# Edits to a minibinder against an alphaproteobacterial PAS domain-containing protein

Target, the PAS domain-containing protein: MLTPVSSRGPAPVDPDALGDDAIGQLARYWQELADAAGGVPLRSAFDPGRVRRLLPRLIVVEHLGDHDFRYRLLGTEVDHFTKARYTGRRTSEIAGHGYGNRIHALYMATLAAARPIGMTLPYVGTSSICSSVRQIAVPFRTGDEPDQIISLIEFELRQNLIPAMIPAEQRRLI

Starting binder, 68 residues: MARRMTPLGERLLRLFQLASELEAPGQMPLSPEARELFREAARGSKRDREFAESVFGYIRNPDNDVVF

Modelled complex:
Amino acid sequence: MLTPVSSRGPAPVDPDALGDDAIGQLARYWQELADAAGGVPLRSAFDPGRVRRLLPRLIVVEHLGDHDFRYRLLGTEVDHFTKARYTGRRTSEIAGHGYGNRIHALYMATLAAARPIGMTLPYVGTSSICSSVRQIAVPFRTGDEPDQIISLIEFELRQNLIPAMIPAEQRRLI
Amino acid sequence: MARRMTPLGERLLRLFQLASELEAPGQMPLSPEARELFREAARGSKRDREFAESVFGYIRNPDNDVVF
């Protein structure tokens, strides 16, 4: 399936269908590693020197099991847009990041798919100039199963700085 | 060695994709097909079970934005 990264829902991404932007660069580097490994690459195969210009926008996430993850690293550009420092913290400790949240399901989807997954999310943070977050997540492993994610984050800016509208009501589906 | 996404995982991903594209997915009733998919996942691999549980949790509480 050739679904653009700008899709709101999570979707597999074909690295060869992406442009030459940062998201495409990470996806193609990941594919190079995956081809060499014959599957999901080892985390140790990731060389930051190959993607030095991307590092400020990267997030490294470790799967801990029991529907929990730990943020191992947030790039400096990502830190500018977060409400707090997340490096070292578990997703279960961060409002909006644990079980039952879209980002948690994205991380689980990436591990389950064993391939690049893209998604666009609305931005809910402290910056008044950011409207949405585009990201790609790519899986790695330290053992036999995928247990690491590297994600590249693009913060989309509001063109005319209009304040975000907050939904007033939410419903659950059973 | 890590394996490719299973057919069950592919169905779960499509369900997640559809739910996340709805403005208020928590108001969408689960079809008989979706309910059977979750039952099938409960009998599947650990990887597929855990993914299914995450998708179910999201569908039940779909309005959480990523809080950066």
């Amino acid at each position: 399936m050739l679904t653009p990264v700008s899709s709101r829902g999570p979707a597999p991404v074909d690295p060869d269908a992406l442009g030459d932007d940062a998201i495409g660069q990470l996806a193609r580097y990941w594919q190079e590693l995956a081809d060499a490994a014959g599957g999901v690459p080892l985390r140790s195969a990731f060389d930051p020197g190959r993607v030095r210009r991307l590092l400020p926008r990267l997030i490294v996430v470790e799967h801990l099991g029991d529907h929990d993850f730990r943020y191992r690293l947030l790039g400096t550009e990502v830190d500018h847009f977060t409400k707090a420092r997340y490096t070292g913290r578990r997703t279960s400790e961060i409002a909006g990041h644990g079980y039952g949240n879209r980002i948690h399901a994205l991380y689980m989807a990436t591990l389950a798919a064993a391939r690049p997954i893209g998604m666009t999310l609305p931005y809910v943070g402290t910056s008044s100039i950011c409207s949405s977050v585009r990201q790609i997540a790519v899986p790695f492993r330290t053992g036999d199963e995928p247990d690491q994610i590297i994600s590249l984050i693009e913060f989309e800016l509001r063109q005319n700085l209009i304040p975000a509208m907050i939904p007033a009501e939410q419903r659950r589906l059973i | 060695m890590a394996r490719r996404m299973t057919p069950l995982g592919e169905r779960l991903l499509r369900l997640f994709q559809l739910a996340s594209e709805l403005e208020a997915p928590g108001q969408m009733p689960l079809s008989p097909e979706a309910r059977e998919l979750f039952r099938e996942a409960a009998r599947g691999s650990k990887r597929d079970r855990e993914f299914a549980e995450s998708v179910f949790g999201y569908i039940r509480n779909p309005d959480n934005d990523v809080v950066f």

The site combined a target loop running from Gly9 to Pro12 with a helix bearing Arg102, His104 and a nonpolar face of Ala105, Leu106, Met108, Ala109, Ala112 and Ala113. Target His67 and Tyr99 lay alongside. The starting binder met this surface mainly through helices 1 and 3, with further contacts from both terminal loops. All structures and effects on binding were computed rather than measured.

## V66A

V66A was predicted to be binding-neutral. In the binder's C-terminal tail, Val66 had rested against target Leu121, whereas the smaller alanine met target Val124. One modest nonpolar contact apparently substituted for another. The starting design remained the running best.

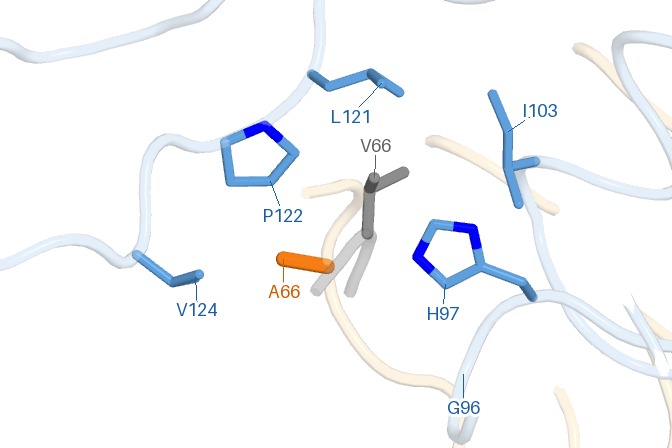
V66A near target Leu121 and Val124, with the old side chain in gray, the new one in orange and target residues in blue. Only one of the repeated predictions is pictured each time, with dashes for its possible hydrogen bonds; a bond that most other predictions lack is treated as absent in the text.

## D65N

The D65N variant's predicted binding was stronger than that of the running best. Binder Asp65, also in the tail, had lain against target Val124, while the uncharged asparagine only grazed Val124 and Arg102. Elsewhere, binder Glu21 and Ser54 gained hydrogen bonds to the target backbone at Gly9 and Ala105, respectively. The local contacts did not explain the improvement. D65N was carried forward.

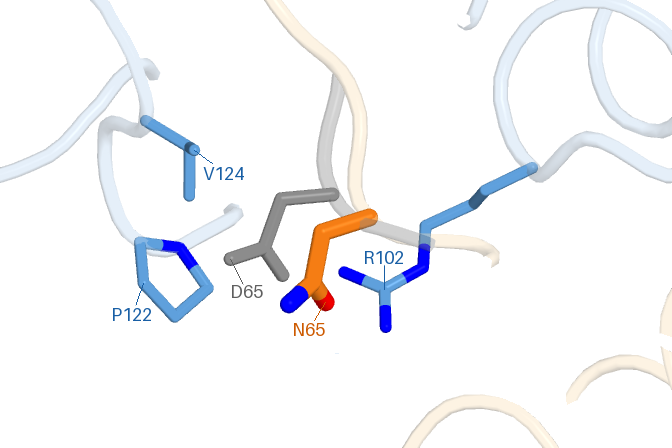
D65N beside target Arg102, Pro122 and Val124.

## S54A

S54A, in binder helix 3, strengthened predicted binding. Ser54 had hydrogen-bonded to target His104 and the backbone of Ala105 while touching Met108. Alanine gave up those bonds and sat against Ala105 and Met108. A methyl group probably suited this largely nonpolar spot better than a hydroxyl, whose hydrogen bonds may not repay the cost of leaving water. The edit was kept.

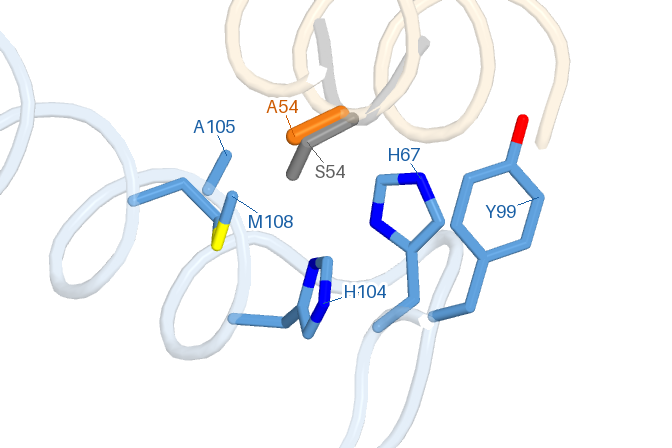
S54A with target His104, Ala105 and Met108.

## R3K, S20A and F56Y

Together, R3K, S20A and F56Y were computed to be binding-neutral. Arg3, in the binder's N-terminal loop, had formed a salt bridge with target Glu145, whereas lysine merely brushed target Ala114. Binder positions 20 in helix 1 and 56 in helix 3 were marginal to the interface before and after, which may explain their tolerance. None of the edits was retained.

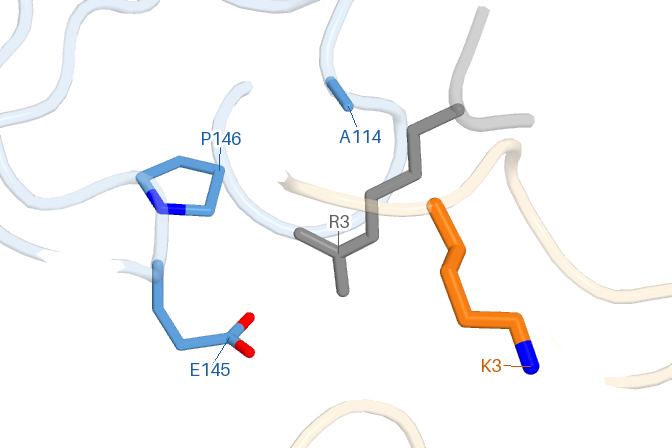
R3K near target Ala114, Glu145 and Pro146.

## A2E, R3L and F51G

For the variant carrying A2E, R3L and F51G, modelled binding was far weaker than that of the running best. Phe51 in binder helix 3 had covered target Met108, Ala109 and Ala112, but glycine scarcely reached Met108, and the binder shifted. Binder Leu3 exchanged the salt bridge for contacts with target Trp30, Ala34 and Arg115, while binder Glu2 found no lasting partner.

Replacing an aromatic ring with helix-destabilizing glycine was the likeliest cause, although that edit was not isolated. The set was discarded.

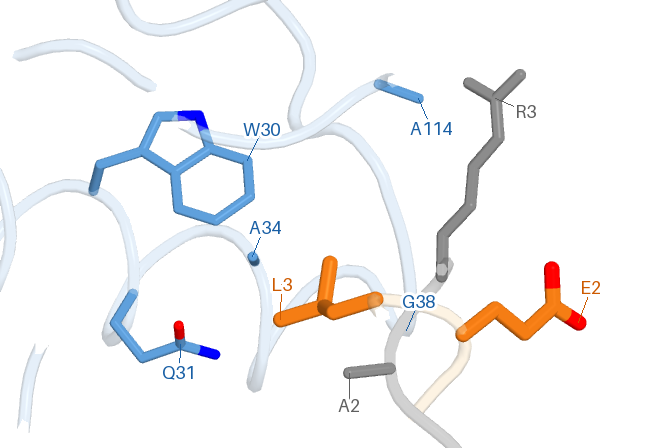
R3L and A2E near target Trp30, Ala34 and Gly38, with the old binder superimposed on the new pose.

## E53H, F56N and G57D

E53H, F56N and G57D, all in binder helix 3, greatly weakened predicted binding. His53 kept the backbone hydrogen bond to target Tyr99 but lost glutamate's hydrogen bond to target His67. Binder Asn56 made no persistent contact, while Asp57 pressed against target Tyr99 and hydrogen-bonded to it, where glycine had hardly touched.

A charge crowded against the target may have been costly, and asparagine and aspartate are both poor helix formers. These effects could not be separated, and the edits were dropped.

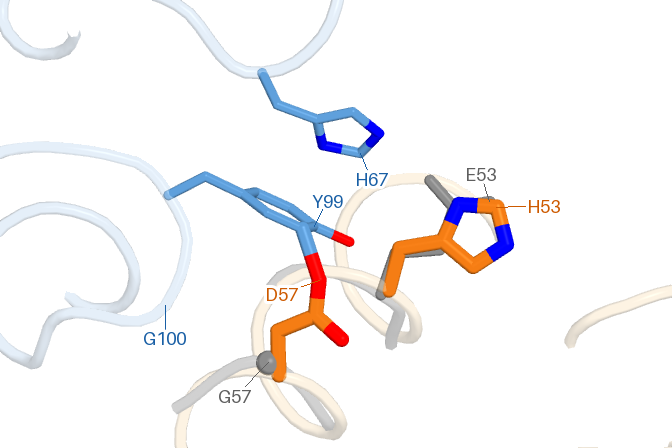
E53H and G57D with target His67, Tyr99 and Gly100.

## V67A

V67A was neutral for predicted binding. Val67 in the binder's tail had leaned on target His97, and alanine made only glancing contact with target Leu121. The valine contact therefore seemed to contribute little. The running best was unchanged.

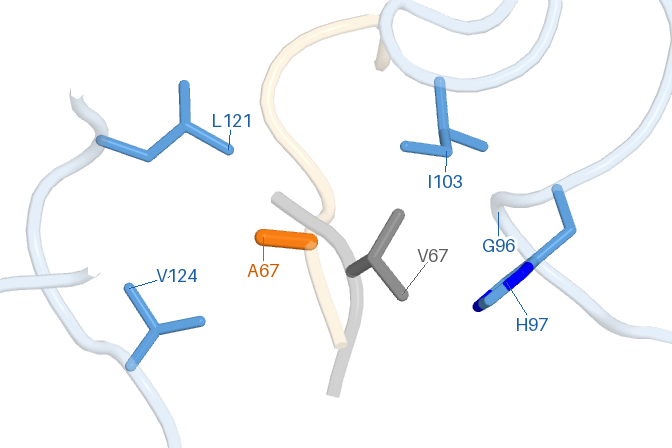
V67A near target His97 and Leu121.

## R47W

The R47W variant's computed binding was on par with that of the running best. Arg47 in binder helix 3 had contacted target Leu111 and Ala112 and hydrogen-bonded to the backbones of Leu111 and Pro146. Tryptophan instead lay against target His63 and Leu111 and hydrogen-bonded to Glu145. This appeared to be an even exchange, and it was not adopted.

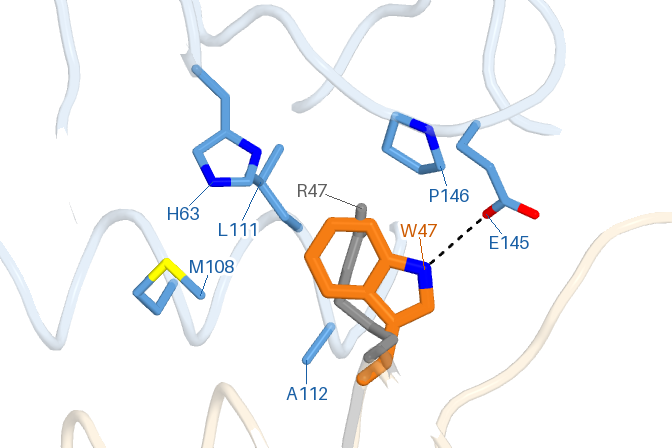
R47W among target His63, Leu111, Ala112, Glu145 and Pro146.

## Y58D

Y58D, in binder helix 3, sharply weakened predicted binding. Tyr58 had both rested on target Arg102 and hydrogen-bonded to it. With aspartate, the binder could not be placed reliably, so no new contacts could be assigned. Although aspartate complements arginine in charge, it lacks the reach and flat surface of tyrosine, which probably mattered more here. Tyr58 was retained.

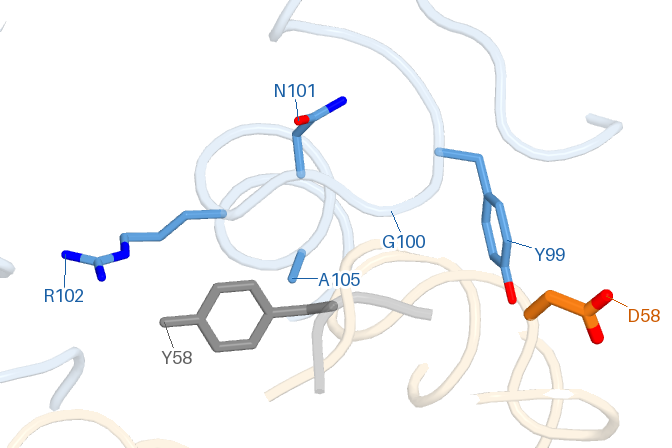
Y58D near target Asn101, Arg102 and Ala105, with the variant superimposed on the earlier design's pose.

## E21K

E21K was modelled as binding-neutral. Binder Glu21, in helix 1, had lain along target Arg8 and Gly9 and hydrogen-bonded to the Gly9 backbone. Lysine only skimmed target Ser7 and Gly9. Tolerance of a charge reversal suggested that this contact was peripheral. The edit was not kept.

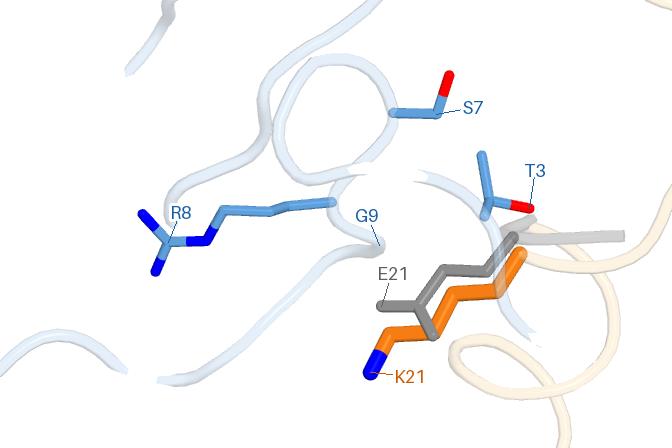
E21K beside target Ser7, Arg8 and Gly9.

## L13F, E53R and A54S

With L13F, E53R and A54S, predicted binding was much weaker than that of the running best. Leu13 in binder helix 1 had touched target Pro12, and phenylalanine extended this to Pro10, Ala11, Ala109 and Ile117. Binder Arg53 kept the backbone bond to target Tyr99 but no longer hydrogen-bonded to target His67. Binder Ser54 recovered its earlier hydrogen bonds.

Reversing the favorable S54A edit probably contributed, and so may the lost His67 bond or crowding by the larger ring. The variant was rejected despite its added contacts.

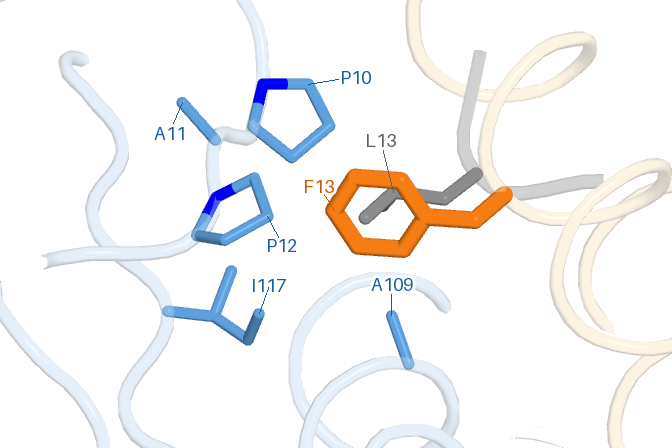
L13F among target Pro10, Ala11, Pro12, Ala109 and Ile117.

## R3K

R3K alone, in the binder's N-terminal loop, left predicted binding about as it was. Lysine again gave up the salt bridge to target Glu145 for a faint contact with target Ala114. The bridge thus seemed dispensable, as ion pairs exposed to water often are. Arg3 stayed in the running best.

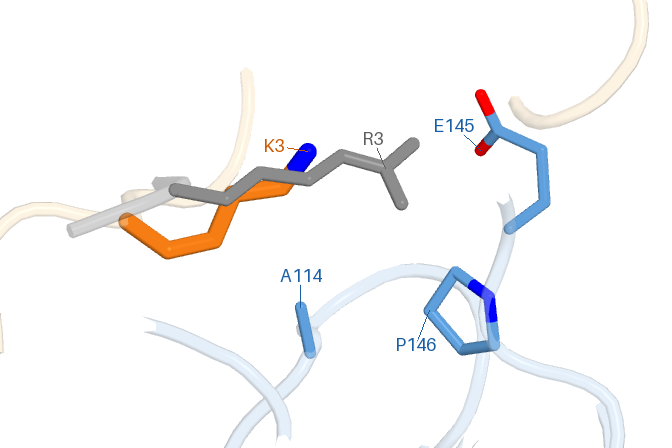
R3K with target Ala114, Glu145 and Pro146.

## E53Q

E53Q was predicted to be binding-neutral. In binder helix 3, glutamine preserved both the hydrogen bond to target His67 and the backbone bond to target Tyr99. Negative charge therefore appeared unnecessary. The His67 bond may have mattered more, since histidine and arginine both lost it, though each had come with other edits. Glu53 was retained.

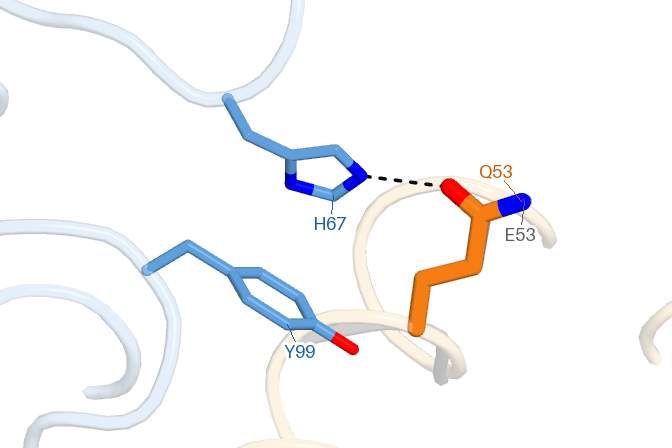
E53Q beside target His67 and Tyr99.

## E21R

The E21R variant's modelled binding was comparable to that of the running best. Arginine in binder helix 1 lost glutamate's contacts with target Arg8 and Gly9 and formed no stable replacement. As with lysine, those contacts seemed to carry little weight. The edit was set aside.

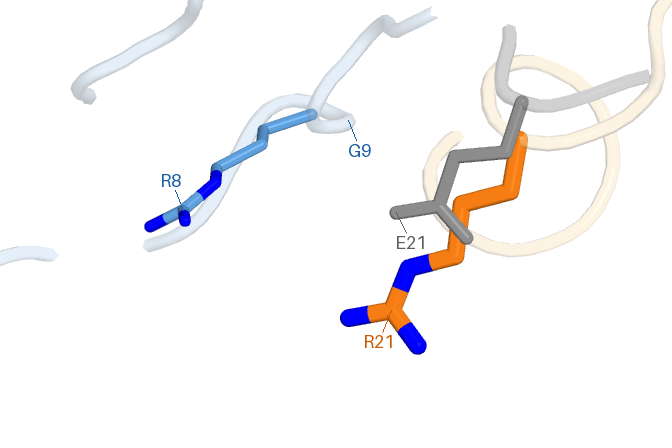
E21R near target Arg8 and Gly9.

## E21H

E21H, at the same binder position, left computed binding essentially unchanged. Histidine settled against target Ser7 in place of Arg8 and Gly9, without the hydrogen bond to the backbone. Acidic, basic and aromatic side chains had thus all been accommodated here. The running best kept Glu21.

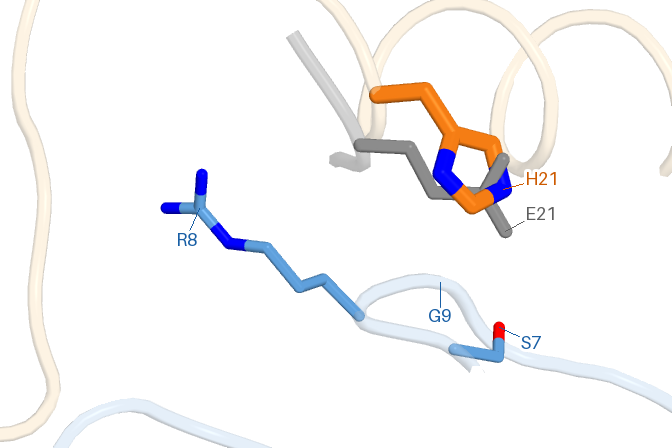
E21H with target Ser7, Arg8 and Gly9.

## A34Q, G44S and N64G

The combination of A34Q, G44S and N64G was a gain for predicted binding. Binder positions 34, in helix 2, and 44, in a loop, had no sustained target contact before or after. In the tail, Asn64 had only grazed target Gly100 and Arg102, whereas Gly64 formed a backbone-to-backbone hydrogen bond with Arg102.

The pose shifted. Binder Asn65 gained a hydrogen bond to target Arg102, binder Phe16 regained contact with that arginine, and binder Tyr58 met target Asn101, while binder Arg47 released target Leu111. Glycine's flexibility may have let the tail turn toward Arg102, but no variant isolated its contribution. All three edits were carried forward.

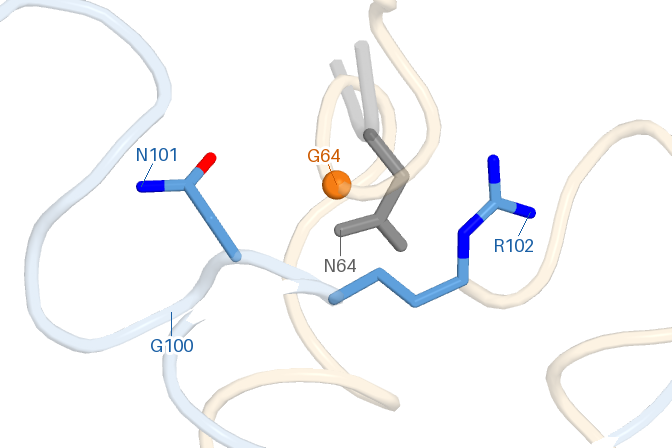
N64G beside target Gly100, Asn101 and Arg102.

## E50D, V66R and V67A

The variant with E50D, V66R and V67A roughly matched the running best in predicted binding. In binder helix 3, Asp50 remained at the fringe of target His67 and Met108, much like glutamate. In the tail, Arg66 brushed target Ala95, Gly96 and Val124, where valine had lacked a regular partner. Binder Ala67 met target His97 instead of skimming Arg102. These rearrangements appeared unimportant, and the edits were not kept.

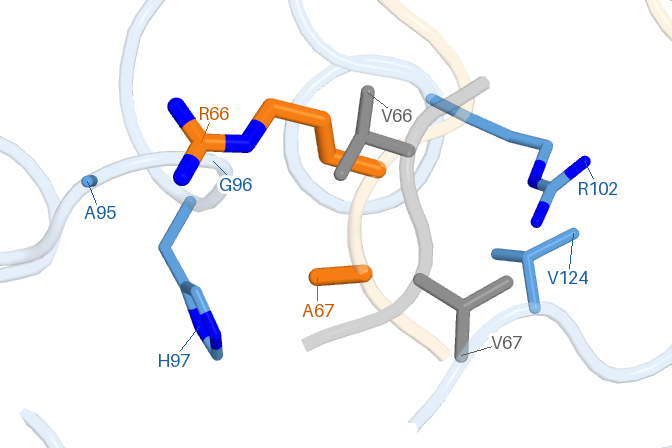
V67A and V66R near target Ala95, Gly96, His97, Arg102 and Val124.

## F16I, A54T and G57M

F16I in binder helix 1, with A54T and G57M in helix 3, greatly weakened modelled binding. Phe16 had spanned target Pro10, Arg102, Ala105, Leu106 and Ala109, but isoleucine reached only Pro10. Binder Thr54 added contact with target His104, and binder Met57 lay against target Tyr99 and Gly100. The binder moved on the site.

Losing the ring that linked the target's loop and helix was a plausible cause, as was extra bulk at two small positions. Their shares could not be distinguished, and the set was discarded.

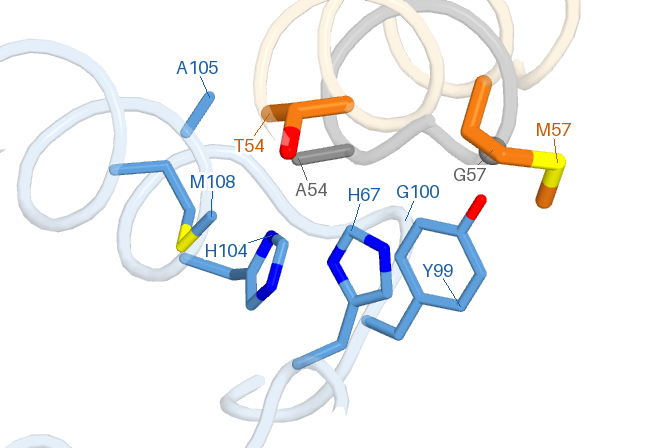
A54T and G57M with target Tyr99, Gly100, His104, Ala105 and Met108.

## The overall best: A34Q, G44S, S54A, N64G and D65N

The overall best design was: MARRMTPLGERLLRLFQLASELEAPGQMPLSPEQRELFREAARSSKRDREFAEAVFGYIRNPDGNVVF

Its predicted binding was far stronger than that of the starting design, and its interface was modelled with confidence.

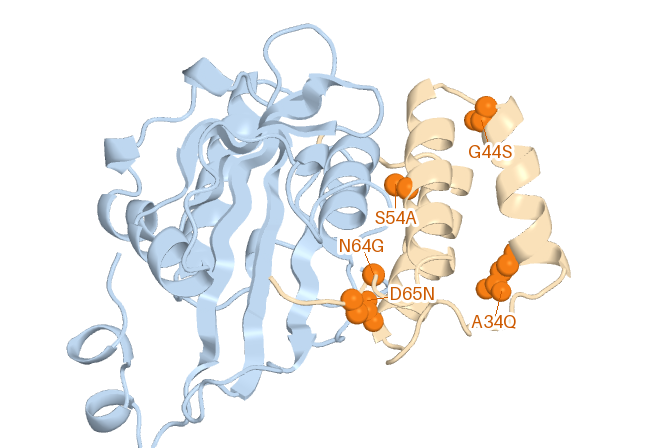
The final complex, with the target in pale blue, the binder in pale orange and side chains that differ from the start as orange spheres.

## What this target wants from a binder

The predictions favored aromatic residues over the target helix: binder Phe16 between target Pro10 and the helix face, Phe51 over target Met108, Ala109 and Ala112, and Tyr58 against target Arg102. Of these, only Tyr58 was edited alone. Binder Met5 and Leu13 added nonpolar contacts, on target Ala112 and Ala113 and on target Pro10 and Pro12, respectively.

At binder position 54, small, nonpolar alanine was preferred to serine. At 53, glutamate or glutamine served, each hydrogen-bonding to target His67. The best tail carried Gly64 and Asn65, both hydrogen-bonded to target Arg102, although Gly64 arrived together with Gln34 and Ser44. Binder positions 3, 21, 47, 66 and 67 tolerated the single edits tried without predicted benefit.

The predictions disfavored aspartate at binder position 58. They also disfavored combinations that removed Phe16 or Phe51, put histidine or arginine at 53, or enlarged Leu13, Ala54 or Gly57, even where the new side chains made additional contacts.